# Shaping an antibody interface against ThiS

The target was the sulfur carrier protein ThiS from Bacteroidota: MHITFNNKNQQIQEQTSVQTIIDELIGEKQKGIAVAINETVVPKVQWSTCWLQPDDKVLVIKATQGG

The starting binder was an antibody Fv: VH: QVQLQESGPGLVKPSETLSLTCTVSGGSVSDSDYEWGWIRQPPGKGLEWIGSIDDGEDTYYNPSLKSRVTISVDTSKNQFSLKMNSMTAADTAVYYCARIDDVMIGGKYIIGNDYFAYWGQGTLVTVSS VL: QSALTQPPSVSGAPGQRVAISCTGSSANNRELSDVHWYQQLPRTAPKLLIYGDDKRASGVPDRFSGSQSGTSASLVITGLQPEDEADYFCQSVGYKLSPHVFGTGTKVTVL

Backbone model:
């Protein structure tokens, strides 16, 4: 299935969690980041239980950014 | 304008430890917008990222070098440093320090697309007896 | 070895257009992350040229342009000048084991 990750098209397996895609595409730099799916923030405690859907737009940003 | 300057010995004996320091001026090593990195280039060859340190002092290393590299920061001197153990002839290279920036989109810093915005002049380190 | 492959060299006459490719692995059908480009003039440090695929760094002429699609990126130099003779490196964020990967480098020769 296809998603958008930081404005890039990505082909991923079905039944991929947010934690899985963050581990694969971000790696070790997981402190101080925020993840949004379709403009809605997904709290870190939910990353392993939140499943990506086709055409989801995933954005990874610094949590300490202003505005 | 931020400026970076490498300092340290130009000659290291085999099996010894390289110690380099990067002095930052025109900016702060504790600025939360940036990370600070080390890159090397063997003479006539390509570029290899060694590692980086962020404002929280978390470190990230190239997996191929991780076992022998330590990067640290000294905020009182506005410096960050590289130590690389067990040097061999294959480690002969120009060593650069650099500021690492994130791409900003819509007022937000996007994670996972870092680039090396400003580089030091580089310092040649030769590993020879 | 680098995960980003570039041609070893390209050449053009003054005023011509040259293009430098930067190609990553197509494993797992992953597109490249943002691609950045650096110019290294002879005996100098690399200098940022393009970041975020297509954004020019401050002071970079508009004859330099970047693009990215799929597992490949391209740097294009139009109106080639003698001072463009340099080495050019792409760089992207690798997957979870190597957050920074440089391309193999391309020497541009102005004929």
């Amino acid at each position: 299935m296809h998603i958008t990750f930081n404005n890039k098209n990505q082909q991923i397996q079905e039944q991929t969690s947010v934690q899985t895609i963050i581990d694969e595409l971000i790696g070790e730099k997981q402190k101080g980041i925020a993840v949004a799916i379709n403009e809605t923030v997904v709290p870190k405690v939910q990353w392993s239980t939140c499943w990506l859907q086709p055409d989801d737009k995933v954005l990874v940003i610094k949590a300490t950014q202003g505005g | 304008q931020v400026q970076l300057q490498e300092s340290g010995p130009g000659l290291v004996k085999p099996s010894e430890t390289l110690s380099l320091t990067c002095t930052v001026s025109g900016g702060s090593v504790s600025d939360s917008d940036y990370e600070w990195g080390w890159i090397r280039q063997p003479p006539g060859k390509g570029l290899e990222w060694i590692g980086s340190i962020d404002d929280g002092e978390d470190t990230y290393y190239n997996p191929s070098l991780k076992s022998r590299v330590t990067i640290s920061v000294d905020t009182s001197k506005n410096q960050f440093s590289l130590k690389m153990n067990s040097m061999t002839a294959a480690d002969t290279a120009v060593y650069y320090c650099a500021r690492i920036d994130d791409v900003m989109i819509g007022g937000k810093y996007i994670i996972g697309n870092d680039y090396f915005a400003y580089w030091g002049q580089g310092t040649l380190v030769t590993v020879s007896s | 070895q680098s995960a980003l492959t570039q041609p070893p060299s390209v050449s053009g006459a003054p005023g011509q257009r040259v293009a430098i490719s930067c190609t990553g692995s197509s494993a797992n059908n992953r597109e490249l992350s943002d691609v950045h480009w650096y110019q290294q003039l002879p005996r100098t440090a690399p200098k940022l040229l393009i970041y975020g695929d297509d954004k020019r760094a401050s002071g970079v002429p508009d004859r330099f342009s970047g693009s990215q699609s799929g597992t490949s990126a391209s740097l294009v130099i139009t109106g080639l000048q003698p001072e463009d003779e340099a080495d050019y490196f792409c760089q992207s964020v690798g997957y979870k084991l190597s957050p920074h990967v440089f391309g193999t480098g391309t020497k541009v020769t102005v004929l």

Binder residues carry the prefix H: (heavy chain) or L: (light chain), and unprefixed residues belong to the target. Numbering is sequential along each chain. All structures and outcomes were predicted computationally, and none was verified in the laboratory.

The site combined an exposed strand with a charged rim. CDR-H3 formed backbone hydrogen bonds with Val60 and Lys62, placing H:Ile111 against Ile26, Ile33 and the strand. Acidic heavy-chain residues paired with Lys29, Lys31 and Lys62, while the light chain engaged Lys8, Asn9 and the helix bearing Glu24 and Leu25.

## Design 1

Changing H:tyrosine 109 to arginine and L:lysine 96 to glycine strengthened the modelled interaction. This design became the parent, the base for subsequent replacements. H:Arg109 kept tyrosine's packing and backbone hydrogen bond with Lys62, while L:Gly96 exchanged packing against Glu24 for a backbone hydrogen bond. Elsewhere, H:Ile105 reached Asn7 and H:Asp33 lost its bond to Lys62. Neither replacement could be credited alone.

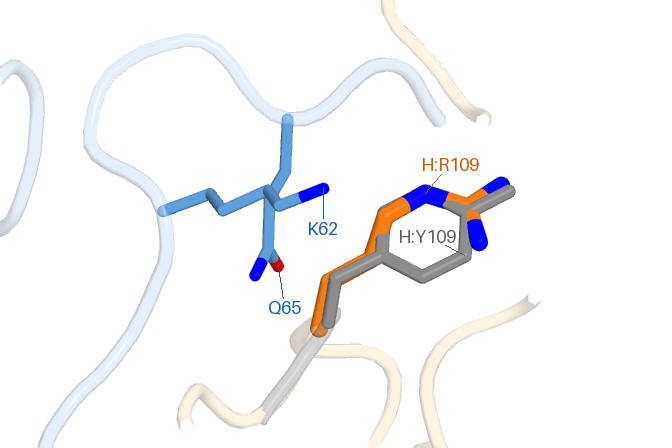
H:tyrosine 109 to arginine beside Lys62 and Gln65, with the old side chain gray, the new orange and target residues blue. In every panel, a dashed line is a polar contact in that particular model; the text follows the consensus of the predictions, so the two can differ.

## Design 2

With H:aspartate 58 to glutamine, H:arginine 109 to glutamate and H:aspartate 114 to threonine, the design scored far below the parent. H:Glu109 gained a salt bridge with Lys62, but the neutral replacements gave up those with Lys31 and Lys29, and H:Lys66 parted from Glu28. These losses probably outweighed the gain.

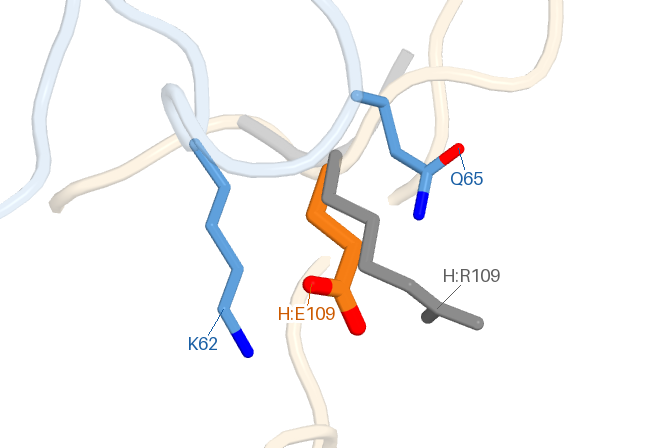
H:arginine 109 to glutamate, with Lys62 and Gln65.

## Design 3

Combining H:arginine 109 to tyrosine, H:isoleucine 111 to leucine and L:glutamate 31 to aspartate made the modelled interaction much weaker. H:Tyr109 still held Lys62. H:Leu111 kept its backbone bonds but traded packing against Ile26, Ile61 and Lys62 for Lys29, suggesting that side-chain branching mattered. The shorter L:Asp31 lost hydrogen bonds to Asn9 and Gln10.

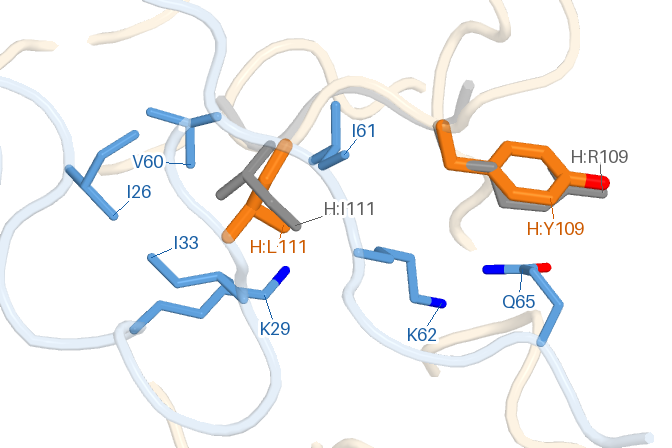
H:isoleucine 111 to leucine and H:arginine 109 to tyrosine, near Ile26, Ile33, Val60 and Lys62.

## Design 4

Together, L:leucine 32 to aspartate, L:serine 33 to aspartate and L:aspartate 34 to alanine were predicted to be strongly deleterious. In the parent, L:Asp34 formed a salt bridge with Lys8, which its neighbours only grazed. Alanine could not supply that charge, but the new complex was too uncertain to interpret.

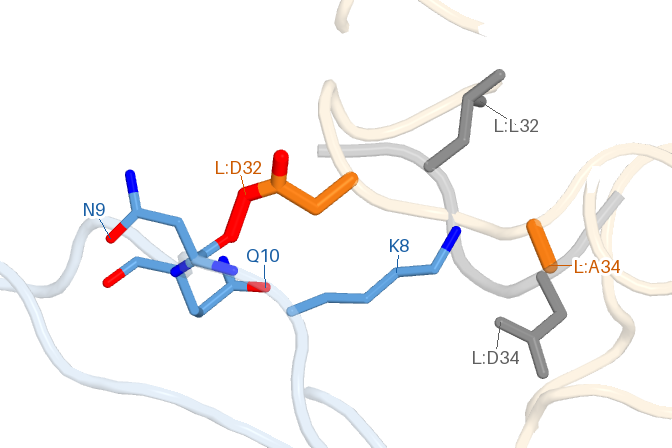
L:leucine 32 to aspartate and L:aspartate 34 to alanine, with Lys8, Asn9 and Gln10.

## Design 5

Changing H:tyrosine 60 to histidine and H:isoleucine 110 to asparagine put the design far below the parent. The tyrosine had rested against Glu28 and Lys29, the isoleucine against Asn6 and Leu59. No reliable arrangement emerged, so lost hydrophobic cover for Leu59 remained only a possible cause.

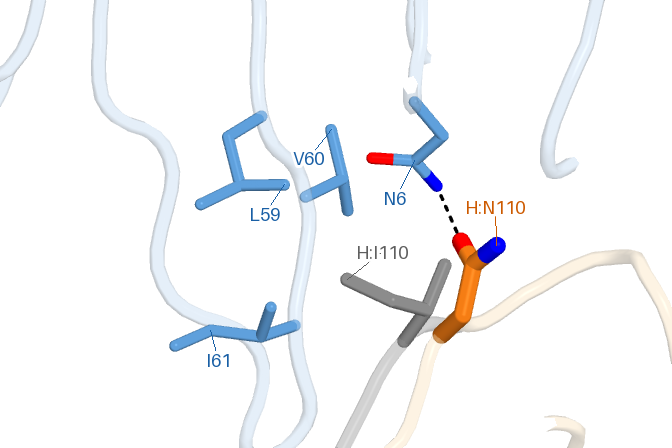
H:isoleucine 110 to asparagine, with Asn6, Leu59, Val60 and Ile61.

## Design 6

The modelled interaction became much weaker after H:arginine 109 to phenylalanine and L:tyrosine 95 to valine. H:Phe109 preserved the Lys62 contacts. L:Val95, shorter and lacking a hydroxyl, lost tyrosine's packing against Leu25 and hydrogen bond to Gln10, a plausible source of the decline. H:Ile105 also left Asn7.

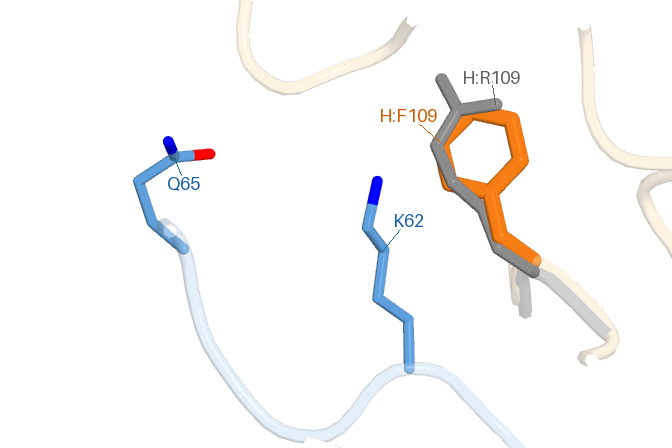
H:arginine 109 to phenylalanine, with Lys62 and Gln65.

## Design 7

The pair H:isoleucine 105 to glutamine and L:glycine 96 to asparagine was predicted to be neutral, and the parent stayed. Glutamine hydrogen-bonded to Asn7 where isoleucine had packed, while L:Asn96 lost the backbone bond to Glu24. The effects may have cancelled, or both may have been small.

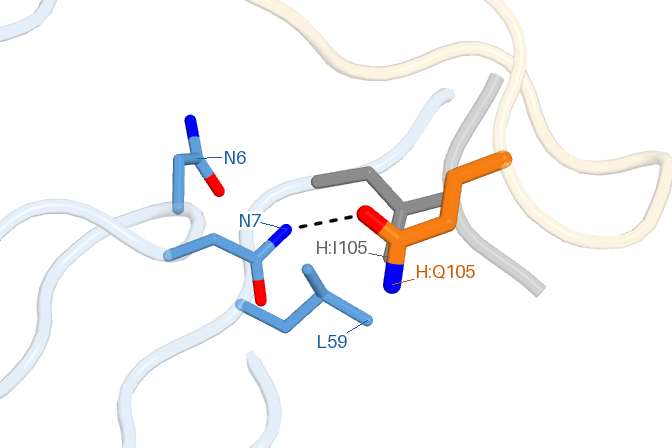
H:isoleucine 105 to glutamine, with Asn6, Asn7 and Leu59.

## Design 8

On its own, L:glutamate 31 to asparagine was predicted to be beneficial and was carried forward. The neutral amide kept the hydrogen bonds with Asn9 and Gln10, although packing against Asn9 disappeared. H:Asp55 gained a salt bridge with Lys62 and H:Ile105 reached Asn6, so the benefit may have come from a subtle reseating of the antibody.

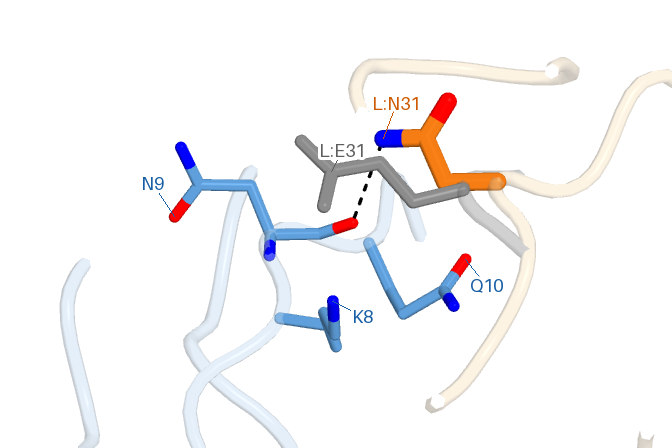
L:glutamate 31 to asparagine, with Lys8, Asn9 and Gln10.

## Design 9

A design carrying H:aspartate 55 to serine, H:isoleucine 105 to valine and L:arginine 30 to serine scored far below the parent. The serines lost salt bridges with Lys62 and Glu24, respectively, and valine withdrew from Asn6 and Leu59. These smaller side chains apparently lacked the charge or reach to hold the rim.

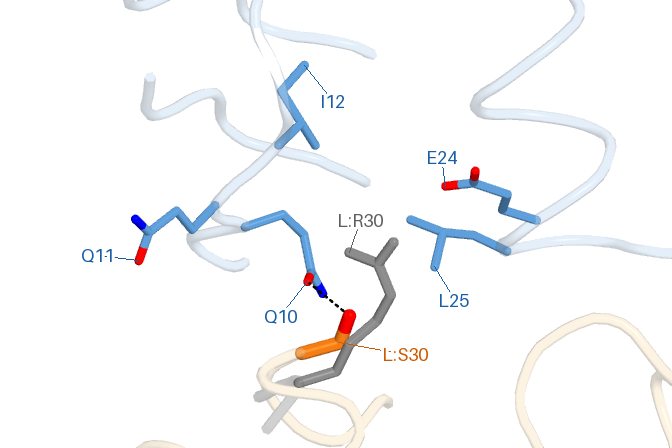
L:arginine 30 to serine, near Gln10, Glu24 and Leu25.

## Design 10

Introducing H:isoleucine 105 to threonine, L:serine 33 to aspartate and L:aspartate 53 to glutamine was predicted to be strongly deleterious. The replacements removed a hydrophobic partner for Leu59 and a charged partner for Lys8. Either could have mattered, but the binder could not be placed reliably.

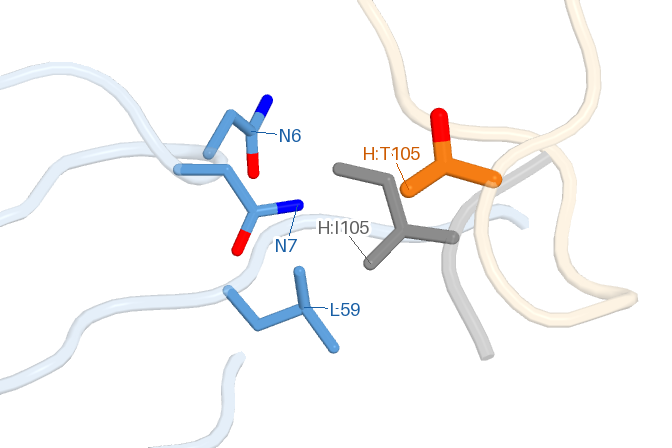
H:isoleucine 105 to threonine, with Asn6, Asn7 and Leu59.

## Design 11

With L:arginine 30 to tryptophan, L:serine 33 to alanine and L:leucine 97 to valine, the modelled interaction grew stronger, giving a new parent. L:Trp30 surrendered the Glu24 salt bridge but spread across Gln10, Ile12, Ile21, Glu24 and Leu25. L:Ala33 still only grazed Lys8, and L:Val97 made no lasting contact. H:Ile105 left Asn6, and L:Tyr95 lost its Gln10 bond. Covering a hydrophobic patch with the broad indole ring was the likeliest benefit, though tryptophan was not tested alone.

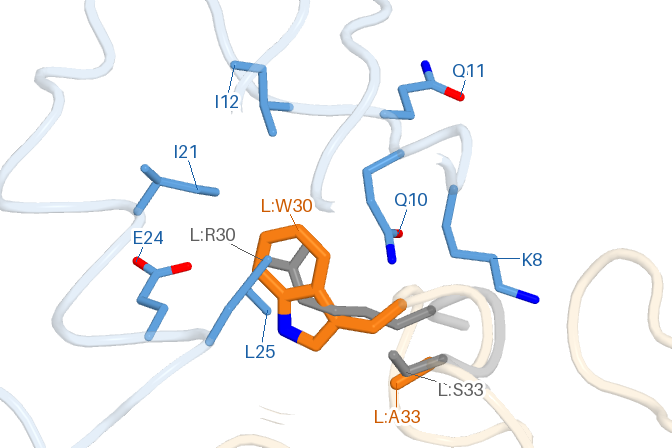
L:arginine 30 to tryptophan and L:serine 33 to alanine, near Lys8, Ile12, Ile21 and Leu25.

## Design 12

Changing L:asparagine 31 to glutamate, L:leucine 32 to phenylalanine and L:glycine 96 to serine weakened the modelled interaction. L:Glu31 lost the hydrogen bond to Asn9's backbone, L:Phe32 merely brushed Lys8, and L:Gln68 released Lys8. New bonds from L:Ser96 to Glu24 and L:Tyr95 to Gln10 apparently did not compensate, consistent with the earlier preference for L:Asn31.

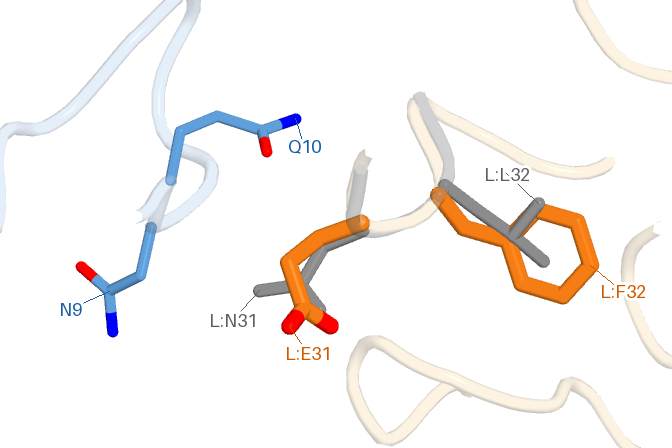
L:asparagine 31 to glutamate and L:leucine 32 to phenylalanine, with Asn9 and Gln10.

## Design 13

The combination of L:proline 99 to arginine and L:histidine 100 to tyrosine scored below the parent. Neither position steadily touched the target, before or after. Yet H:Glu35 and H:Asp114 lost their salt bridges with Lys29, the latter switching to Lys62. This suggested an indirect effect, perhaps through altered loop shape.

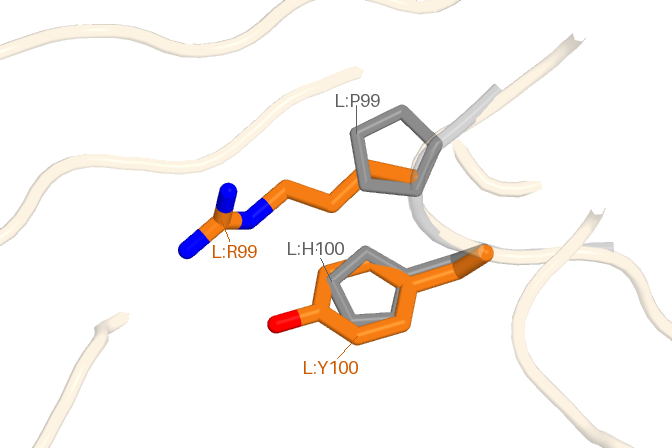
L:proline 99 to arginine and L:histidine 100 to tyrosine, with no target residue close enough to draw.

## Design 14

Changing H:aspartate 54 to glutamate left the modelled interaction essentially unchanged and was not retained. Aspartate had no lasting target contact, and the longer glutamate only skimmed Lys62.

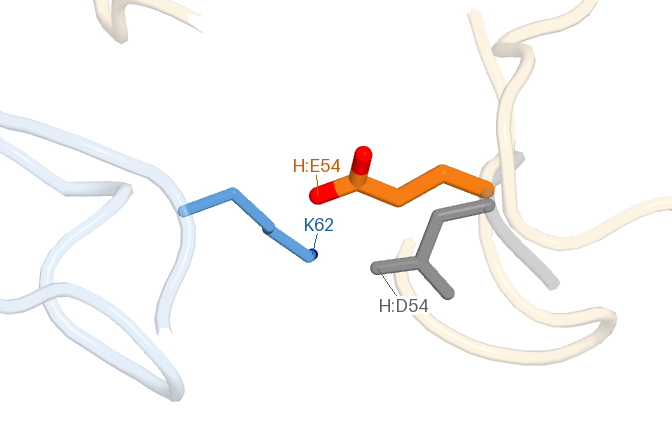
H:aspartate 54 to glutamate, with Lys62.

## Design 15

Pairing H:aspartate 54 to glutamate with H:tyrosine 60 to phenylalanine scored about level with the parent, which was kept. H:Phe60 maintained packing against Lys29, and H:Glu54 now formed a salt bridge with Lys62. The cost of stripping water from the charges may have offset their attraction.

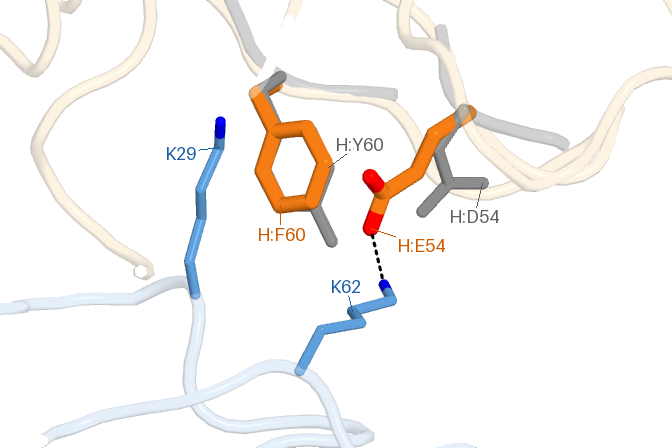
H:tyrosine 60 to phenylalanine and H:aspartate 54 to glutamate, with Lys29 and Lys62.

## Design 16

The single replacement L:leucine 32 to glutamine made the modelled interaction much weaker. Leucine had hardly met Lys8, whereas glutamine lay against Gln10. Meanwhile L:Trp30 lost Gln10, Ile12 and Ile21. Leucine therefore probably helped the loop position the tryptophan, despite making little contact itself.

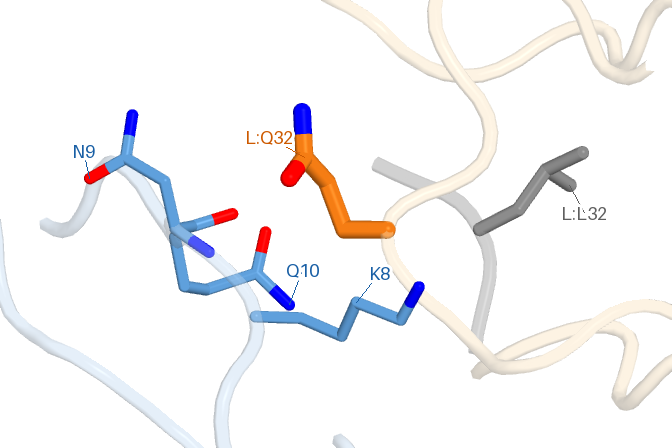
L:leucine 32 to glutamine, with Lys8, Asn9 and Gln10.

## Design 17

Alone, H:tyrosine 60 to phenylalanine was predicted to be neutral and was not adopted. Both rings rested against Lys29, suggesting that the hydroxyl was dispensable.

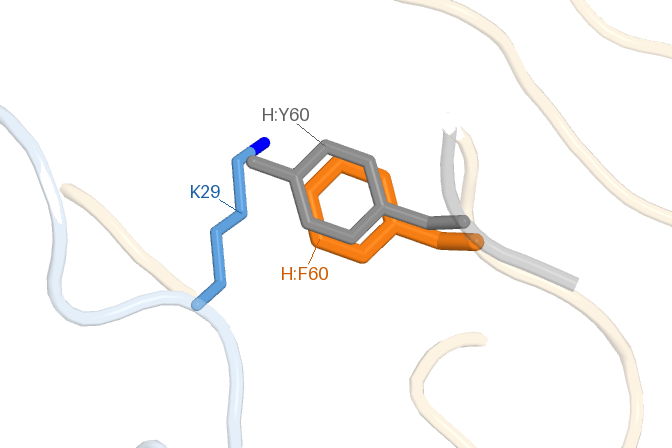
H:tyrosine 60 to phenylalanine, with Lys29.

## Design 18

After H:isoleucine 111 to phenylalanine, L:leucine 32 to lysine and L:tyrosine 95 to arginine, the design scored far below the parent. H:Phe111 kept its backbone bonds but lost Ile61, L:Lys32 engaged Lys8 and Gln10, and L:Arg95 exchanged Leu25 packing for a Glu24 salt bridge. The Lys29 salt bridges and the bond from L:Asn31 to Asn9 vanished. The new contacts seemingly could not repay these losses.

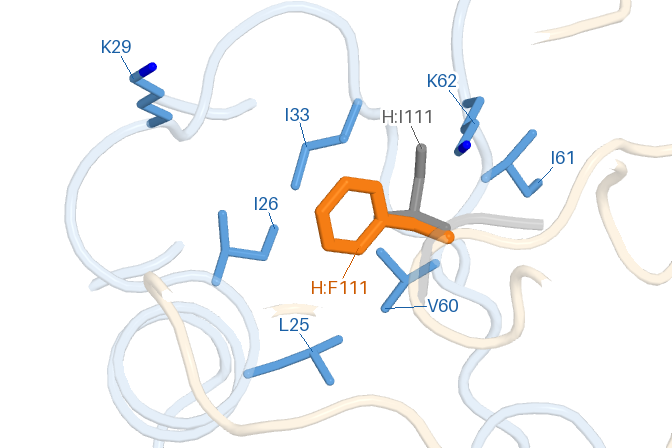
H:isoleucine 111 to phenylalanine, near Ile26, Ile33, Val60, Ile61 and Lys62.

## What the target favored

Design 11 was the best overall and scored far above the start. It carried H:Arg109, L:Trp30, L:Asn31, L:Ala33, L:Gly96 and L:Val97, and its interface was confidently predicted.

Its sequence was: VH: QVQLQESGPGLVKPSETLSLTCTVSGGSVSDSDYEWGWIRQPPGKGLEWIGSIDDGEDTYYNPSLKSRVTISVDTSKNQFSLKMNSMTAADTAVYYCARIDDVMIGGKRIIGNDYFAYWGQGTLVTVSS VL: QSALTQPPSVSGAPGQRVAISCTGSSANNWNLADVHWYQQLPRTAPKLLIYGDDKRASGVPDRFSGSQSGTSASLVITGLQPEDEADYFCQSVGYGVSPHVFGTGTKVTVL

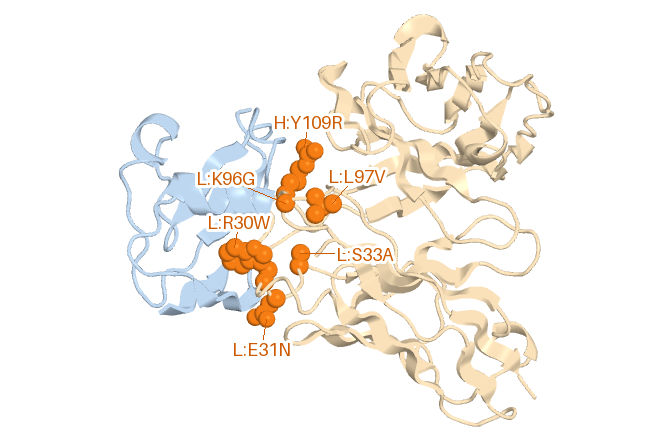
The final complex, with the target pale blue, the binder pale orange and side chains differing from the start as orange spheres.

In the heavy chain, the predictions favored backbone pairing with Val60 and Lys62, surrounded by hydrophobic H:Ile105, H:Ile110 and H:Ile111. Every residue tried at H:109 kept its backbone bond, and the contacts did not explain any advantage for arginine, which sat near the like charge of Lys62. Lys29 was met by acidic H:Glu35 and H:Asp114, with either tyrosine or phenylalanine at H:60.

In the light chain, they favored a broad aromatic at L:30 over Ile12, Ile21 and Leu25, a neutral amide at L:31, a supporting leucine at L:32 and tyrosine at L:95. Acidic L:Asp34 and L:Asp53 held Lys8.

The predictions argued against making L:32 polar and, less certainly because those replacements came in groups, against reshaping H:Ile111, making H:110 polar or removing the acids facing Lys8 and Lys29. Additional salt bridges brought no dependable predicted gain, especially when existing packing was lost.